# Nanobody design against a BlaI/MecI/CopY family regulator

The target was a BlaI/MecI/CopY family transcriptional regulator from Eubacteriales.

Target sequence: MEDTRLGVVESRFADIIWQHEPLTSGELVKLCGEELEWKKSTTYTVLKKLCDKGIFQNQNGMVTSRISKQELHAAQSRKFVEDTFEGSLPAFIAAFATQKALSQGEIAEIRRMIDGFDEKRKR

Starting nanobody, numbered sequentially rather than by an antibody scheme: QVQLVESGGGLVQAGGSLRLSCAASGSISSKNIVGWYRQAPGKQRELVAAIRRFGPDKYADSVKGRFTLSRDNAKNTVYLQMNSLKPEDTAVYYCNVSGADNYWGQGTQVTVSS

All structures and binding changes described here came from computational predictions of each variant's interface, not from measurements.

## The contacts around target P22 and the CDR3 loop

The first candidate carried K58→E in the binder's CDR2, where lysine had hydrogen-bonded to the backbone of target H20 and P22. It was predicted to bind far more weakly than the starting design. No reliable binding pose emerged. Backbone carbonyls need a hydrogen-bond donor, so a negatively charged acceptor probably could not take over from lysine.

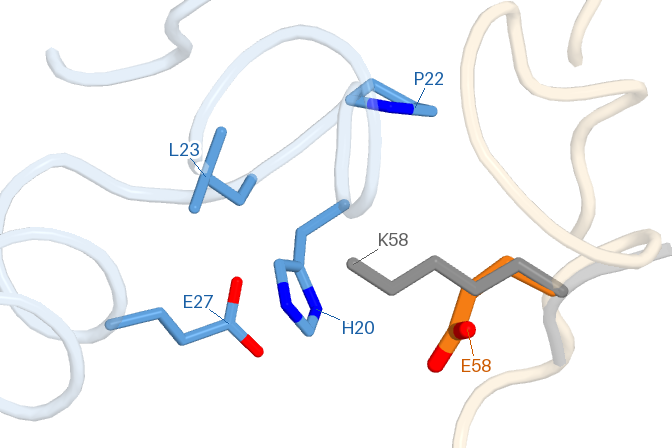
K58→E laid onto the earlier pose near target H20, P22, L23 and E27, with the old side chain gray, the new one orange and target residues blue. Only one of the repeated predictions is pictured each time, with dashes for its possible hydrogen bonds; the text follows the consensus of the predictions, so the two can differ.

In CDR3, G99→E replaced a glycine whose backbone hydrogen-bonded to target Q57. With this substitution, binding was expected to stay about level with the best design so far. The pose shifted, E99 only grazed target Q57, S65 and R66, and binder S98 gained a hydrogen bond to target T64, perhaps an even trade.

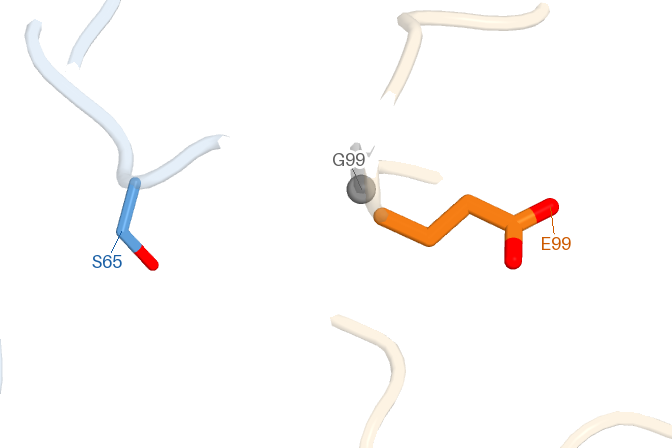
G99→E beside target S65.

I33→W enlarged a CDR1 side chain that rested against target E21 and P22. As a result, predicted affinity was lost. The complex had no dependable pose, suggesting that the indole ring was too bulky for the space isoleucine filled.

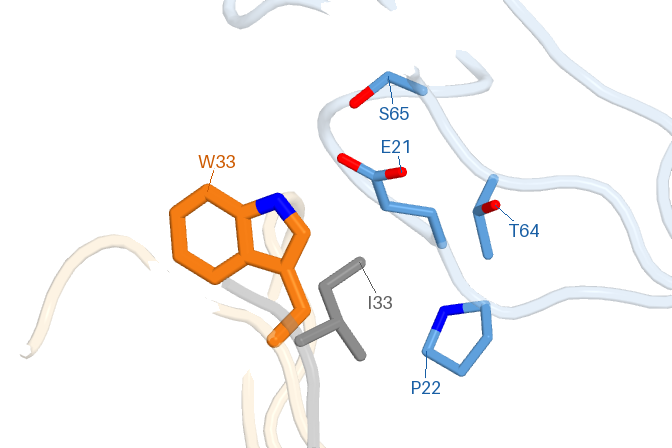
I33→W laid onto the earlier pose, with target E21, P22, T64 and S65.

I33→F put a smaller aromatic ring at the same contact with target E21 and P22. This binder was predicted to underperform the best design so far by a wide margin, again without a trustworthy pose. Since the smaller ring fared worse, size alone was an incomplete explanation; both flat rings may have fitted less well than branched isoleucine.

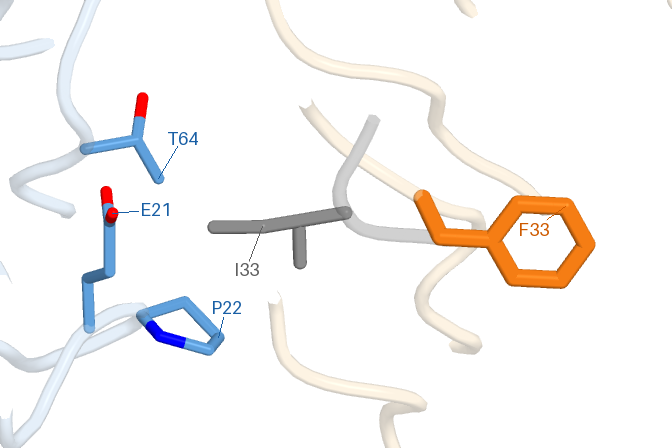
I33→F laid onto the earlier pose, with target E21, P22 and T64.

A100→E altered a CDR3 residue whose backbone hydrogen-bonded to target R66. Binding was expected to remain roughly unchanged. E100 made no lasting contact with the target, so placing an acid near an arginine had not been enough to create a salt bridge.

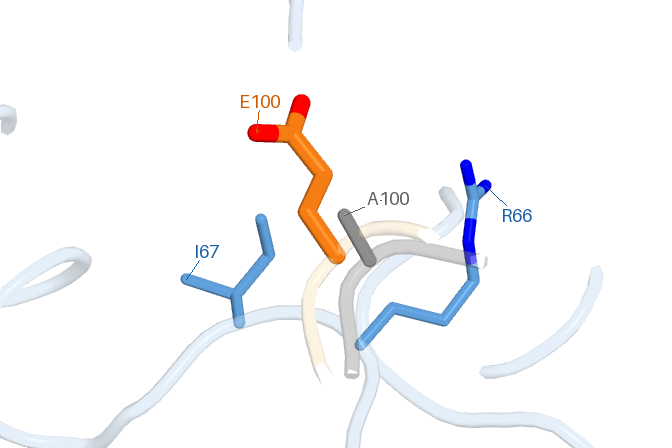
A100→E near target R66 and I67.

A50→F replaced a small CDR2 side chain that lay against target P22. A great deal of predicted affinity was lost, and no convincing pose was found. Binder I33, L47 and R52 also met this proline, so there was probably little room for a ring.

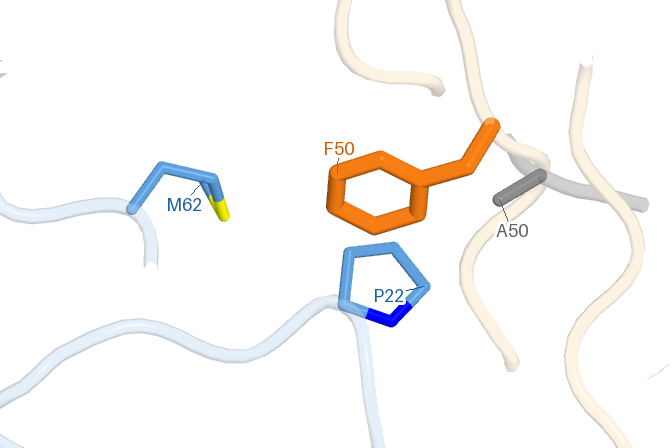
A50→F with target P22 and M62.

A50→D placed a short, charged group at that same contact with target P22. The candidate was predicted to fall far below the best design so far, and its pose was also uncertain. Burying a carboxylate against proline, near the acidic target E21, was likely costly. Together, the two substitutions suggested a need for something both small and nonpolar.

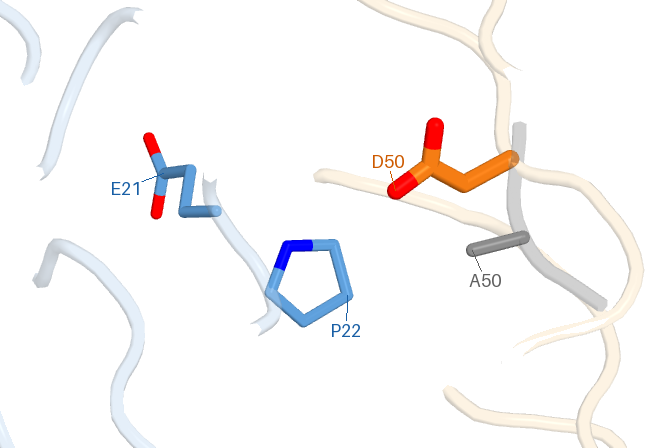
A50→D with target E21 and P22.

R52→L removed a CDR2 arginine that hydrogen-bonded to the backbone of target Q19 and leaned on P22. Binding was expected to decrease sharply. The nanobody found no well-defined position. Leucine kept some hydrocarbon surface but lacked arginine's reach and donor groups, which probably mattered more.

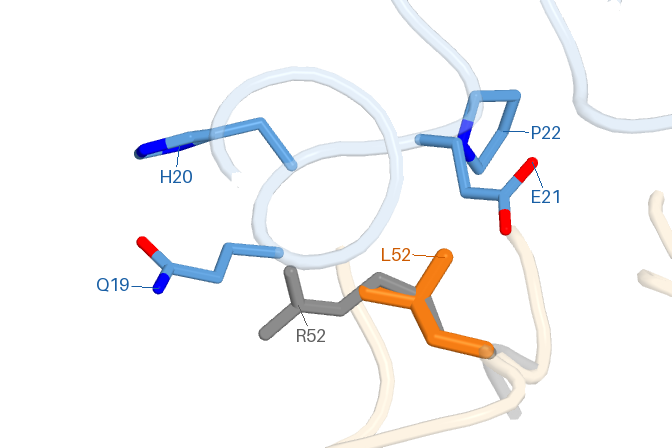
R52→L laid onto the earlier pose, with target Q19, H20, E21 and P22.

## Target E71 and the strands around M62

K31→Y replaced a CDR1 lysine that formed a salt bridge with target E71. Predicted affinity was gained, and this candidate became the best design so far. Y31 itself had no persistent target contact. Instead, the pose shifted, bringing binder I33 against target T64 and binder F54 against target S68 and Q70. The benefit seemed indirect: giving up the salt bridge may have let the nanobody settle into better packing.

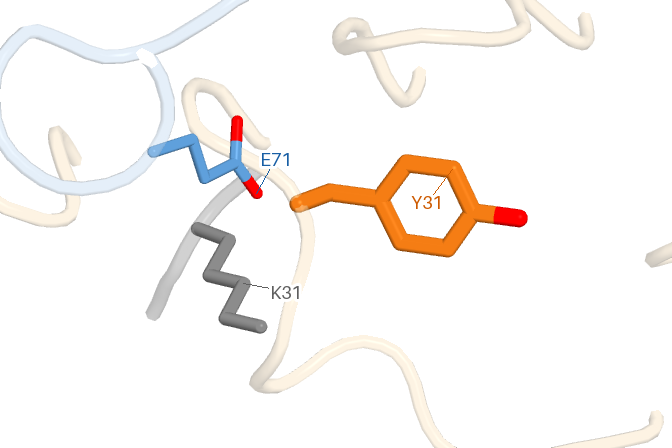
K31→Y near target E71.

On that background, N102→I changed a CDR3 asparagine that hydrogen-bonded to target Q57 in the shifted pose. The binder was predicted to outperform the best design so far and took its place, so subsequent candidates carried both Y31 and I102. The isoleucine nestled against target Q57, Q59 and M62. Binder S98 gained packing against target T64, and both S98 and the G99 backbone hydrogen-bonded to target Q57, although binder A100 lost a backbone-to-backbone bond with target R66. Methionine and the methylene groups of glutamine offer nonpolar surface, which isoleucine probably covered better than asparagine had.

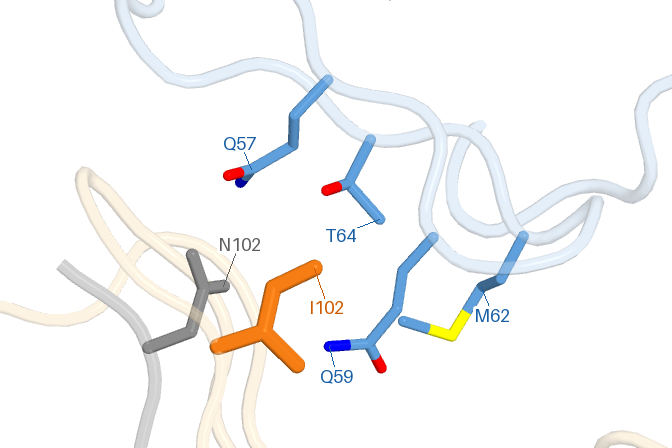
N102→I with target Q57, Q59, M62 and T64.

## The H20 and S65 regions of the target

R52→T shortened the binder arginine, which by then hydrogen-bonded to the backbone of target Q19 and E21. Binding was expected to decrease relative to the best design so far. T52 merely brushed target E21 and P22. Threonine can donate a hydrogen bond, but it was apparently too short to reach these backbone groups.

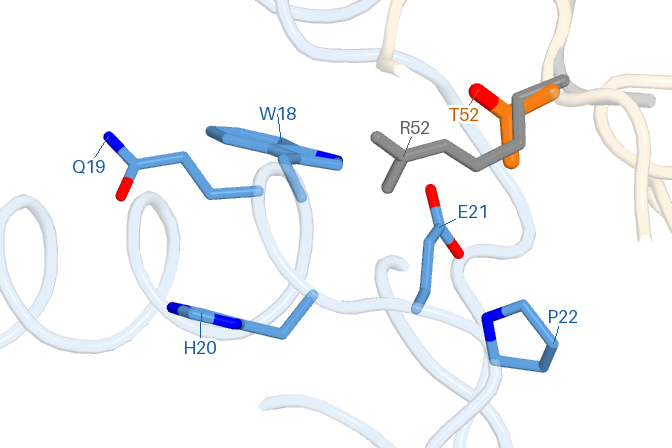
R52→T with target W18, Q19, H20, E21 and P22.

N32→Q lengthened a CDR1 residue that had only faint contact with target S65, R66 and S68. Predicted affinity was neither appreciably gained nor lost. Q32 hydrogen-bonded to target S65 and lay against S68, but binder I33 left target T64, and binder S98 lost its hydrogen bonds to target Q57 and T64. The gains and losses appeared to cancel.

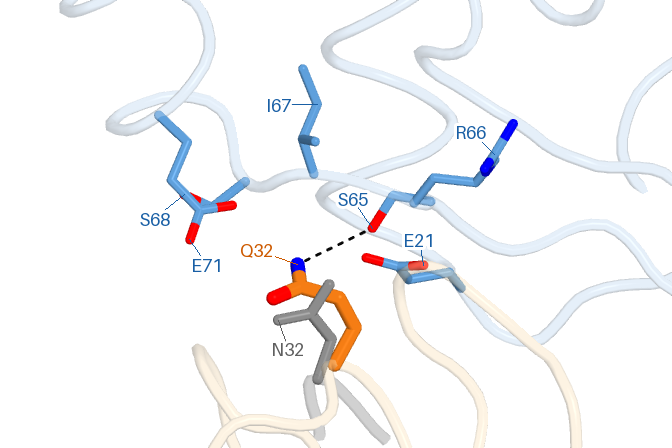
N32→Q with target E21, S65, R66, I67, S68 and E71.

K58→Y exchanged the binder lysine, still bonded to the backbone of target H20 and P22, for an aromatic residue. This candidate was predicted to trail the best design so far by a large margin. The nanobody adopted a different pose, with Y58 against target M62. As with glutamate, losing the flexible, positively charged donor probably removed an anchor for the original orientation.

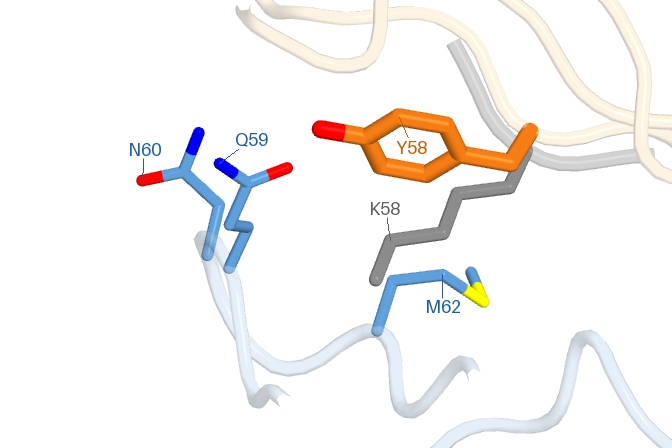
K58→Y with target Q59, N60 and M62, with the old binder laid onto the new pose.

N32→R put a long, basic side chain where the binder asparagine had skimmed target S65, R66 and S68. Binding was expected to stay about level. R32 hydrogen-bonded to target S65 and the backbone of S65 and R66, packed against I67 and S68, and formed a salt bridge with E71. However, binder F54 lost contact with target S68, and binder S98 lost its bond to target Q57. Like glutamine, arginine seemed to gain contacts at its neighbors' expense.

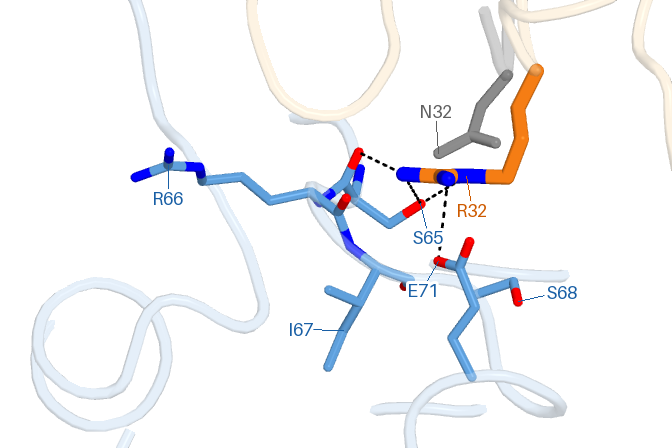
N32→R with target S65, R66, I67, S68 and E71.

## CDR3 and CDR2 across the target face

S98→Q enlarged a CDR3 serine that hydrogen-bonded to target Q57 and T64 and sat against T64. Predicted affinity fell as a result. Q98 kept a bond to target T64 and packed against M62 and T64, but had no bond to Q57. The short serine was probably better placed to link the two polar partners.

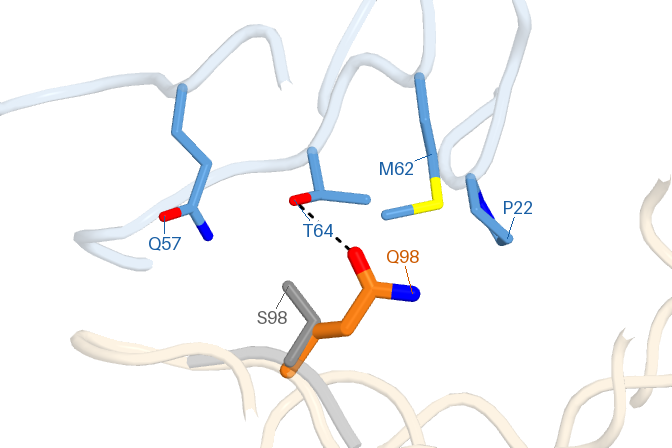
S98→Q with target P22, Q57, M62 and T64.

R52→Y placed a ring where the binder arginine bonded to the backbone of target Q19 and E21. The candidate was predicted to bind far less well than the best design so far, and no credible pose emerged. Tyrosine, like leucine and threonine, presumably could not supply a charged donor at the end of a flexible arm.

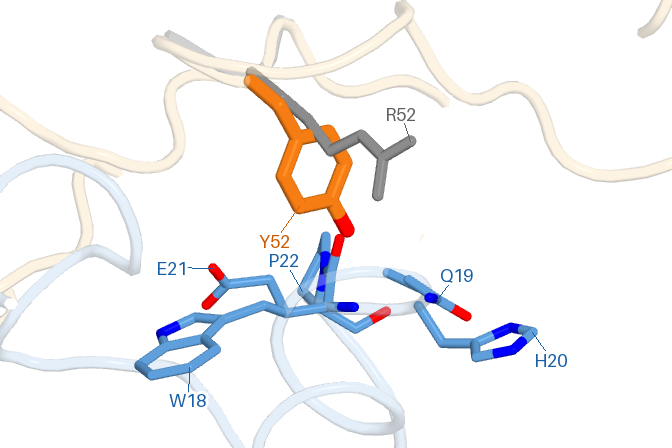
R52→Y laid onto the earlier pose, with target W18, Q19, H20, E21 and P22.

D101→Q neutralized a CDR3 residue in marginal contact with target Q57 and R66. Binding was expected to remain much the same. Q101 only grazed target R66, suggesting that this position contributed little with either side chain.

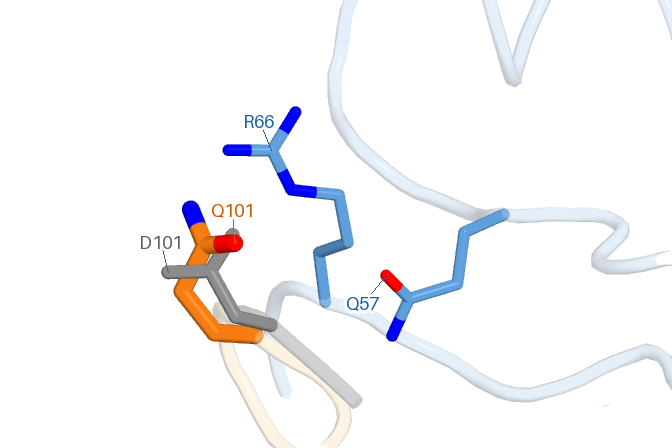
D101→Q near target Q57 and R66.

R53→Y replaced a CDR2 arginine that had bonded to target E21 and S65 in the starting design but now only just reached target E71. Much predicted affinity was lost. Y53 made no consistent target contact. Binder N32 gained hydrogen bonds to target S65, while binder S98 lost its packing on target T64, I102 its packing on target M62, and W104 its bond to target Q59. The loosening along the strands may have contributed, but the contacts at position 53 did not explain so large a drop.

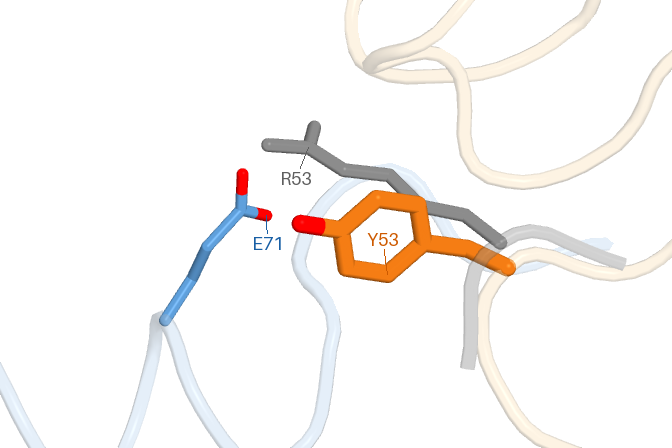
R53→Y near target E71.

S98→L put a nonpolar side chain in place of the binder serine bonded to target Q57 and T64. This binder was predicted to underperform the best design so far. L98 packed against target P22, M62 and T64 but could form neither of serine's side-chain hydrogen bonds. Binder N32 gained a bond to the target S65 backbone, and binder F54 moved from target Q70 toward S65 and I67. Meanwhile, binder K58 lost its bond to the target P22 backbone, and binder A100 its remaining bond to target R66. As with glutamine, extra packing apparently did not repay the lost polar contacts.

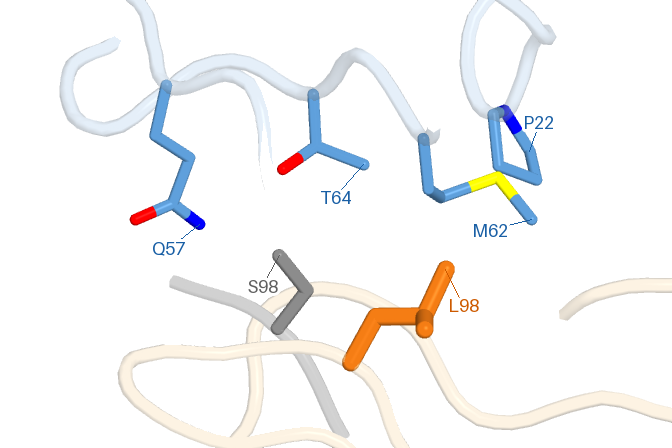
S98→L with target P22, Q57, M62 and T64.

## What the target wants from a binder

The best design overall combined K31→Y and N102→I. It was predicted to bind far better than the starting nanobody, with moderate confidence in the modelled interface.

Final sequence: QVQLVESGGGLVQAGGSLRLSCAASGSISSYNIVGWYRQAPGKQRELVAAIRRFGPDKYADSVKGRFTLSRDNAKNTVYLQMNSLKPEDTAVYYCNVSGADIYWGQGTQVTVSS

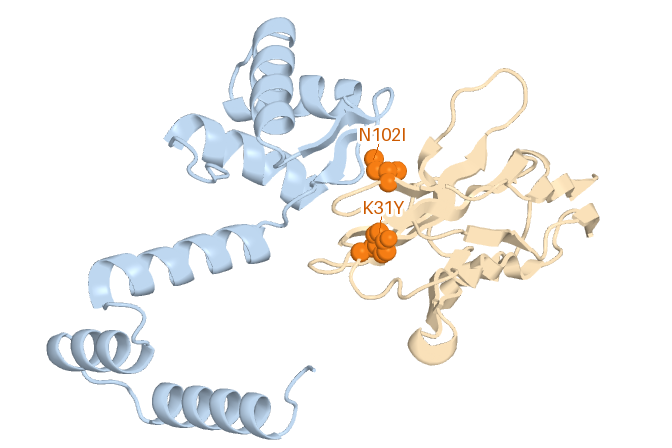
The whole final complex, with the target pale blue, the binder pale orange and the side chains that differ from the start as orange spheres.

Around target P22, the predictions favored a snug nonpolar fit from binder I33, L47 and A50, flanked by the long, positively charged donors R52 and K58, which bonded to the target backbone from Q19 to P22. They disfavored aromatic rings at 33, bulk or negative charge at 50, and every replacement tried at 52 and 58.

Along the target strands, they favored a branched hydrophobic residue at binder position 102 and a small hydroxyl at 98 linking target Q57 and T64. Binder Y37 and W104 also covered target M62, although neither was varied. Elsewhere, they favored tyrosine over lysine at binder 31, in a pose that set F54 against target S68 and Q70, and arginine over tyrosine at 53 despite its slight direct contact.

The substitutions tried at binder positions 32, 99, 100 and 101 made little predicted difference. Overall, the predictions favored adding packing while preserving the hydrogen bonds from binder R52, K58 and S98, and avoiding larger side chains that gained contacts by displacing existing ones.